A binder for this site on ClpS, the Clp protease adapter protein from Kocuria, faces a mixed chemical problem. The surface combines helix-borne tyrosines with loops that present both nonpolar side chains and polar groups, so a partner has to cover greasy patches while compensating for any water it strips from the polar ones.

Target sequence: MSSAPAESPVLEREEQAVTAMNVPWNVVVWDDPVNLMSYVVYVFRAHFGYSDAKARKLMLEVHNRGRSIVFTGTLEEAETHVSSLHGYGLWATYEKAGEH

Starting minibinder: DEPRRIVHESLTYRRKVYGKLIRAAEREAARRGGATPRDRASLRRYRRMFRDSARDLAELLAQ

The two are predicted to dock like this:
Amino acid sequence: MSSAPAESPVLEREEQAVTAMNVPWNVVVWDDPVNLMSYVVYVFRAHFGYSDAKARKLMLEVHNRGRSIVFTGTLEEAETHVSSLHGYGLWATYEKAGEH
Amino acid sequence: DEPRRIVHESLTYRRKVYGKLIRAAEREAARRGGATPRDRASLRRYRRMFRDSARDLAELLAQ
Repeated sequence: MSSAPAESPVLEREEQAVTAMNVPWNVVVWDDPVNLMSYVVYVFRAHFGYSDAKARKLMLEVHNRGRSIVFTGTLEEAETHVSSLHGYGLWATYEKAGEH
Repeated sequence: DEPRRIVHESLTYRRKVYGKLIRAAEREAARRGGATPRDRASLRRYRRMFRDSARDLAELLAQ
């Protein structure tokens, strides 16, 4: 008549760590009054290689909703993208998927 | 061309917006009889962004 807990805190922590490492990271661009909509579209096309239609959709989300998730990937990819977007002069951050 | 024109328009607009922000911050500080630490921090940021936009525009036009 064995009862819980059967598992150690180390095993639970390892599973959480693996899950956290596998959770994708979102790159978020925020609405910023100093950047024209045409420029935001240009950056999304130039940096991500997105189609005009996709770049405009994401730009409209930024404009209409205040923010848009413009890329999802690994932490390293998200960090690199945010750094590049800052170089273009856009307001960008990254966050774990599901934290918003 | 199109990308150059879009970038030119963006830099011109940024300079305009930061110029307006600088003037507004200066007017508000004058109205209060002096700049607060927050006013000074905002002005430093706006003036830097104004200068950077002007530099980038000059570099674009020199290409």

All the structures and binding effects here are computed, and none is measured.

The 63-residue binder starts out docked through its first helix. Its Pro3, Ile6, Val7 and Ser10 lie along the target's Tyr39 and Tyr42, while its Tyr13, Arg14, Val17 and Tyr18 gather around the target's Val34. Each step makes one mutation in the template, meaning the best design so far.

Step 1 is Arg14Tyr, and computed binding goes down sharply. The arginine rests against the target's Val34 and hydrogen bonds to Asn35 and the backbone of Tyr88. With tyrosine, the binder has no reliably predicted placement. A rigid, neutral ring probably cannot reproduce the reach and hydrogen bonding of arginine.

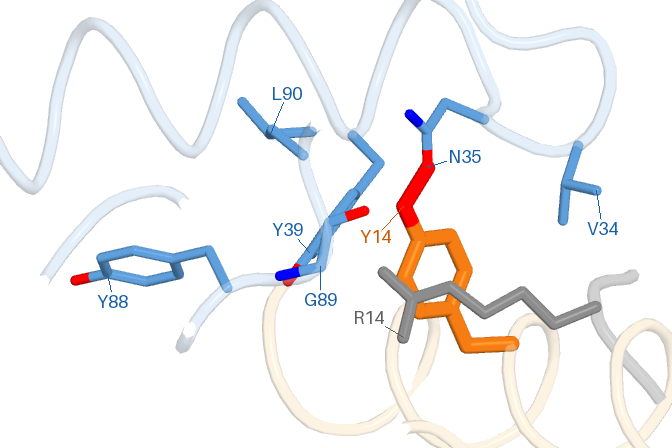
Arg14Tyr, with the old side chain in gray, the new one in orange, and target residues including Val34, Asn35 and Tyr88 in blue. Here and below, any dashes link polar atoms that lie close in one sampled model; some don't hold up in repeat predictions, and the text doesn't count them.

Step 2, Tyr13Val, ranks far lower. The tyrosine covers the target's Val34 and Leu36 and hydrogen bonds to the backbone of Pro33. The variant's docking is uncertain, but valine is much shorter and has no hydroxyl, so it likely gives up both roles.

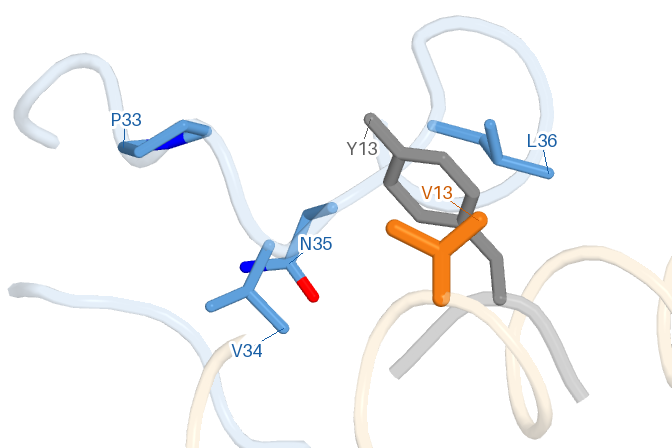
Tyr13Val beside the target's Pro33, Val34, Asn35 and Leu36.

With Pro3Leu in step 3, predicted affinity is far lower. Proline sits against the target's Tyr42, and the leucine variant yields no trustworthy complex. Proline rings pair well with aromatic faces and fit the beginning of a helix, so the loss could reflect packing, local shape or both.

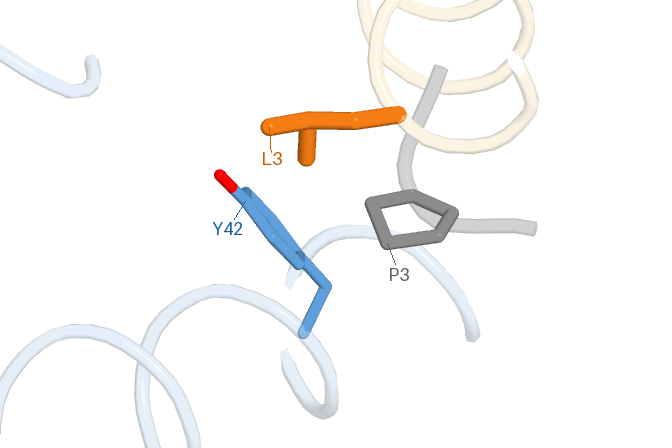
Pro3Leu next to the target's Tyr42.

Step 4 tries Arg14Val, which is expected to hurt badly. Valine's side chain cannot replace the hydrogen bonds to the target's Asn35 and Tyr88 backbone, and no clear binding mode emerges. Offering the target's Val34 a small nonpolar neighbor is apparently not enough.

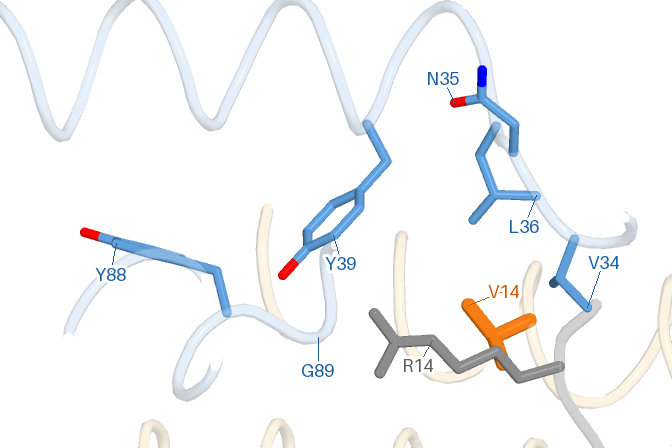
Arg14Val among target residues including Val34, Asn35 and Tyr88.

In step 5, Ser10Asp sends computed binding far down. Serine lies against the target's Tyr39, whereas the aspartate variant cannot be placed with confidence. One plausible cause is the cost of partly burying a negative charge without a compensating partner.

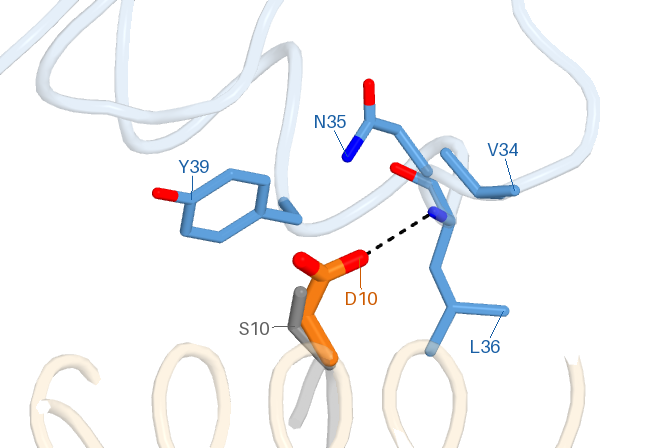
Ser10Asp with the target's Val34, Asn35, Leu36 and Tyr39.

Step 6, Leu61Glu, ranks higher and becomes the template. This position is on the binder's second helix, and neither residue keeps up a contact with the target, so the interface does not explain the gain. Glutamate may simply suit the surface of this arginine-rich binder.

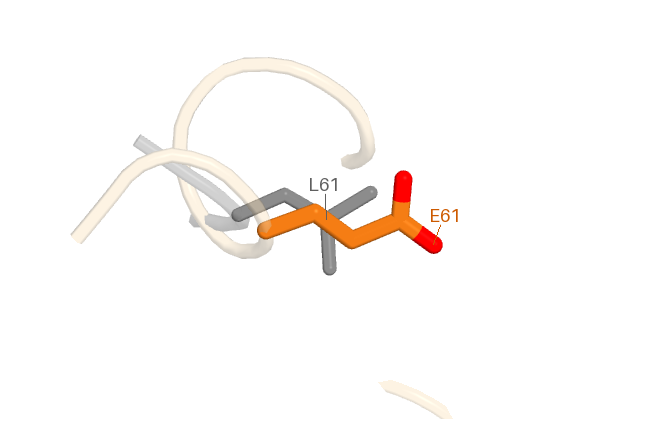
Leu61Glu, with no target residue near enough to draw.

Step 7 repeats Arg14Val, now alongside Glu61, and predicted affinity is again far lower. The arginine's links to the target's Val34, Asn35 and Tyr88 give way to an uncertain docking. The benefit of Glu61 evidently does not cover that loss.

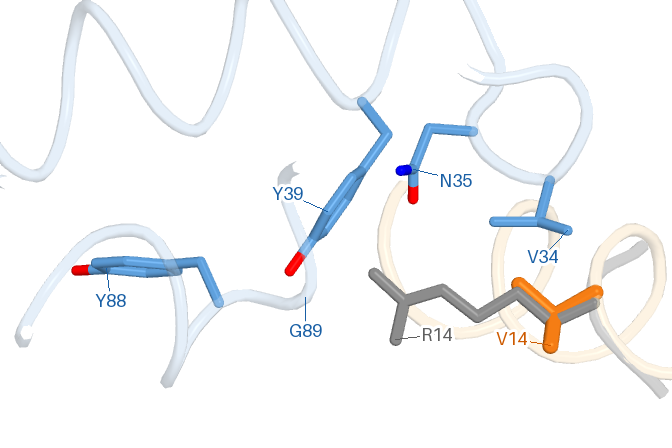
Arg14Val laid onto the earlier design's pose, near the target's Val34, Asn35 and Tyr88.

For Phe50Arg, step 8, computed binding goes up, and the mutation joins Glu61 in the template. Neither side chain at this second-helix position engages the target consistently, so contacts offer no explanation. Trading a greasy ring for a soluble, helix-friendly residue might favor the binder's own fold.

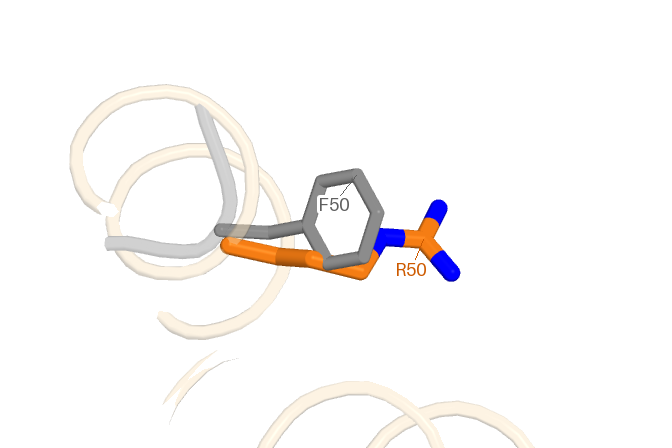
Phe50Arg, with no target residue within drawing distance.

Step 9 brings Arg14Leu, which ranks far lower. Leucine is longer than valine and more comfortable in a helix, yet it too leaves the complex poorly defined. That points toward the missing hydrogen bonds to the target's Asn35 and Tyr88, or the missing charge, as the shared problem.

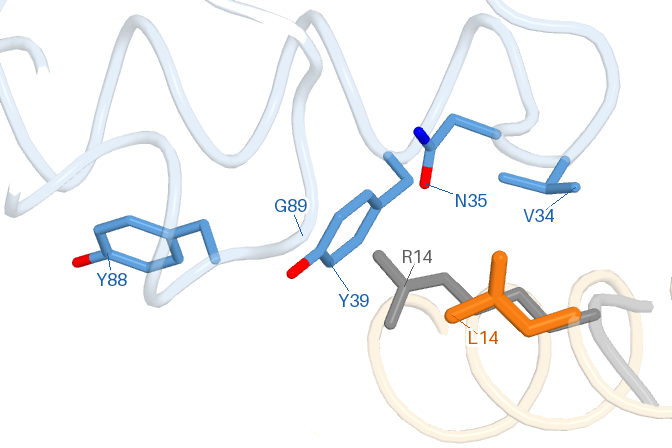
Arg14Leu superimposed on the earlier design's pose, with the target's Val34, Asn35 and Tyr88.

Ile6Gln, in step 10, is expected to hurt a great deal. Isoleucine spans the target's Tyr39 and Tyr42, and with glutamine there is no dependable bound arrangement. A polar amide is presumably a poor substitute for branched hydrocarbon against these rings.

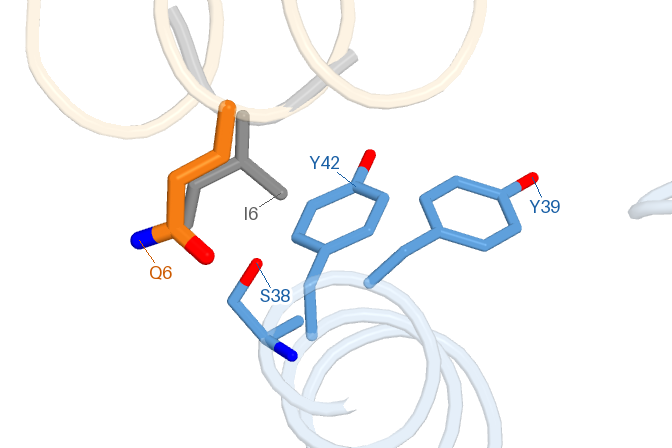
Ile6Gln placed on the earlier design's pose, beside the target's Ser38, Tyr39 and Tyr42.

Step 11 is Ser10Asn, and predicted affinity is higher. Asparagine keeps serine's contact with the target's Tyr39 and adds hydrogen bonds to Asn35 and the backbone of Leu36. It is about the size of aspartate, but its neutral amide can donate as well as accept hydrogen bonds, which probably explains their opposite outcomes. Asn10 enters the template.

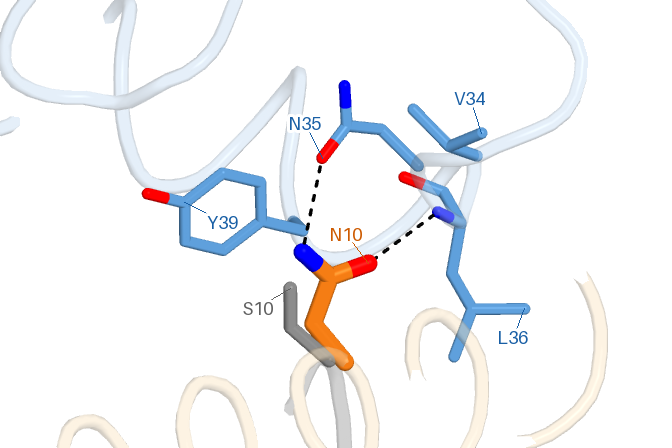
Ser10Asn alongside the target's Val34, Asn35, Leu36 and Tyr39.

In step 12, Asn10His takes computed binding steeply down. Histidine still touches the target's Tyr39, and it both hydrogen bonds to and presses against Asn35. However, the bond to the Leu36 backbone is gone, and the binder's Arg14 loses its packing against the target's Val34. The larger ring seems to fit the loop less well and to disturb its neighbor one helical turn away.

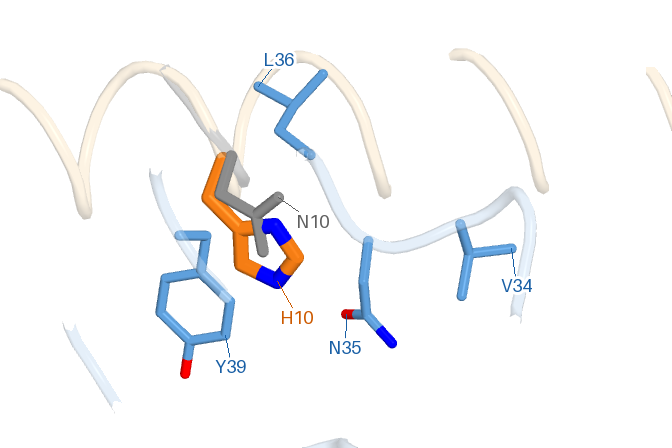
Asn10His facing the target's Val34, Asn35, Leu36 and Tyr39.

Step 13, Val7Leu, ranks about the same, so the template keeps valine. Valine leans on the target's Tyr42, while leucine only grazes Tyr39. Elsewhere, the binder's Val17 picks up a contact with the target's Pro33, and these small shifts may cancel out.

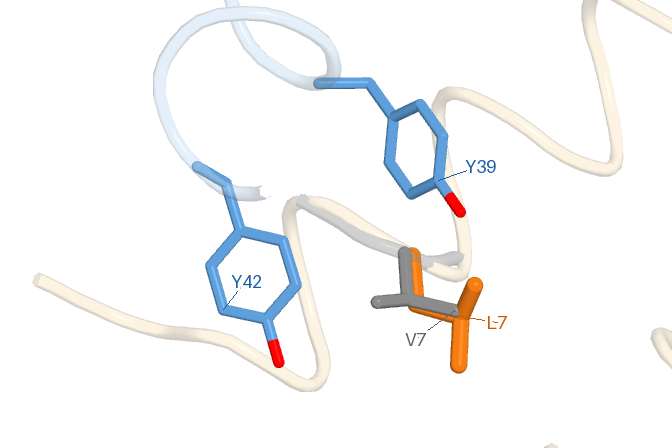
Val7Leu near the target's Tyr39 and Tyr42.

Tyr18Ile in step 14 leaves predicted affinity essentially unchanged and is not carried forward. Tyrosine lies against the target's Val34, which isoleucine scarcely reaches. Meanwhile, the binder's Leu21 meets the target's Pro33, and the binder's Arg45 gains a salt bridge to the target's Asp32 and a hydrogen bond to its Gly89 backbone. These additions may offset the thinner packing, but they bring no net gain.

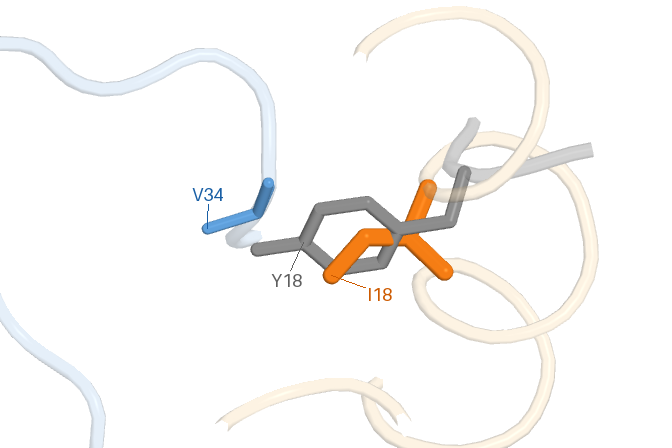
Tyr18Ile beside the target's Val34.

Step 15 introduces Arg14Trp, and the variant ranks far lower, with no convincing docked structure. Tryptophan offers bulk and a ring NH, but it is rigid and uncharged. It probably cannot bridge the target's Asn35 and Tyr88 backbone as arginine's guanidinium group does.

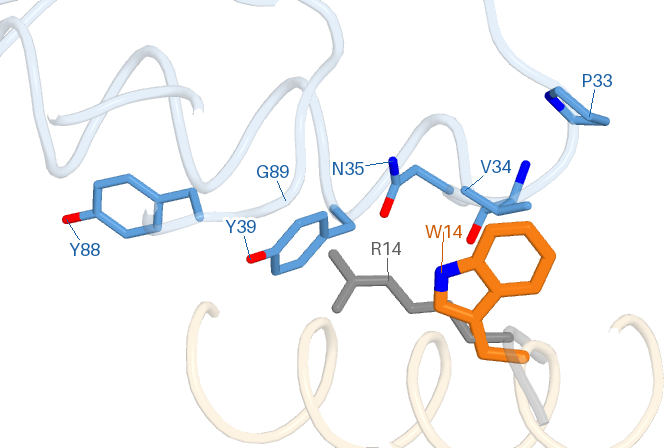
Arg14Trp overlaid on the earlier design's pose, among target residues including Pro33, Val34, Asn35 and Tyr88.

With Asn10Tyr in step 16, computed binding goes down heavily. Tyrosine stays against the target's Tyr39 and finds a hydrogen bond to the Gly89 backbone, but gives up those to Asn35 and Leu36. The binder's Arg14 also loses its bonds to the target's Asn35 and Tyr88. As with histidine, a ring here appears to crowd the arginine.

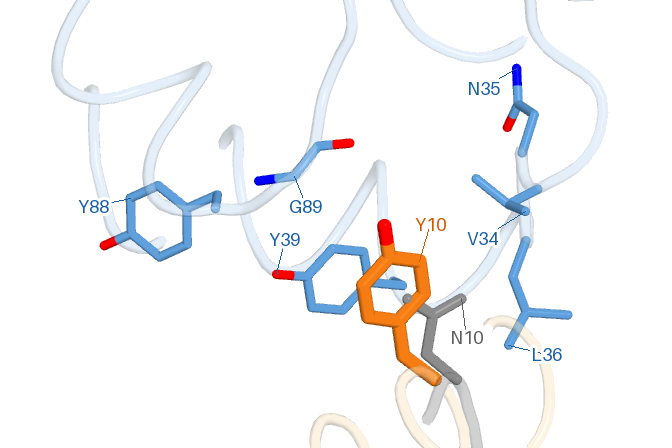
Asn10Tyr amid target residues including Asn35, Leu36, Tyr39, Tyr88 and Gly89.

The best design overall carries Ser10Asn, Phe50Arg and Leu61Glu, and it ranks far higher than the start in predicted binding, with a confidently modelled interface.

Its sequence: DEPRRIVHENLTYRRKVYGKLIRAAEREAARRGGATPRDRASLRRYRRMRRDSARDLAELEAQ

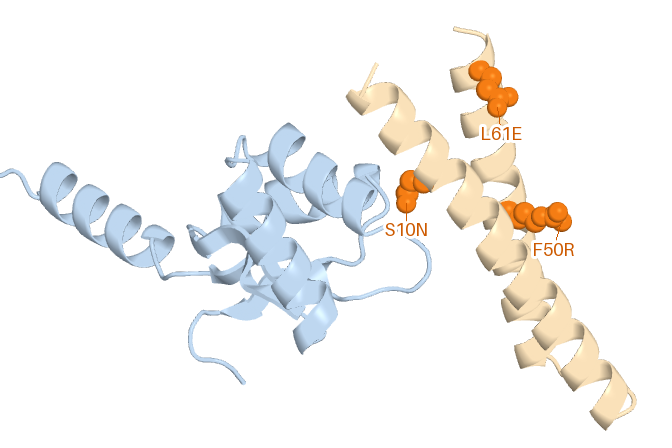
The whole final complex, with the target in pale blue, the binder in pale orange, and the side chains changed by Ser10Asn, Phe50Arg and Leu61Glu as orange spheres.

For this target, the predictions favor a helix whose interface rests on binder positions 6, 10, 13 and 14. Position 6 wants a nonpolar side chain such as isoleucine against the target's Tyr39 and Tyr42. Position 10 does best with asparagine, a compact, neutral partner for the target's Asn35 and Leu36 backbone. Tyrosine at 13 covers that loop and bonds to the target's Pro33 backbone, while arginine at 14 links the target's Asn35 and Tyr88 and far outranks every replacement tried.

Binder positions 7 and 18 add packing and tolerate the nonpolar alternatives tested, and charged residues are favored at 50 and 61, away from the interface. Pro3 is worth keeping over leucine, although it is not among the final design's contacts. The predictions argue against a polar residue at 6, an acid or a bulky ring at 10, a short side chain at 13, and aliphatic or aromatic substitutes at 14.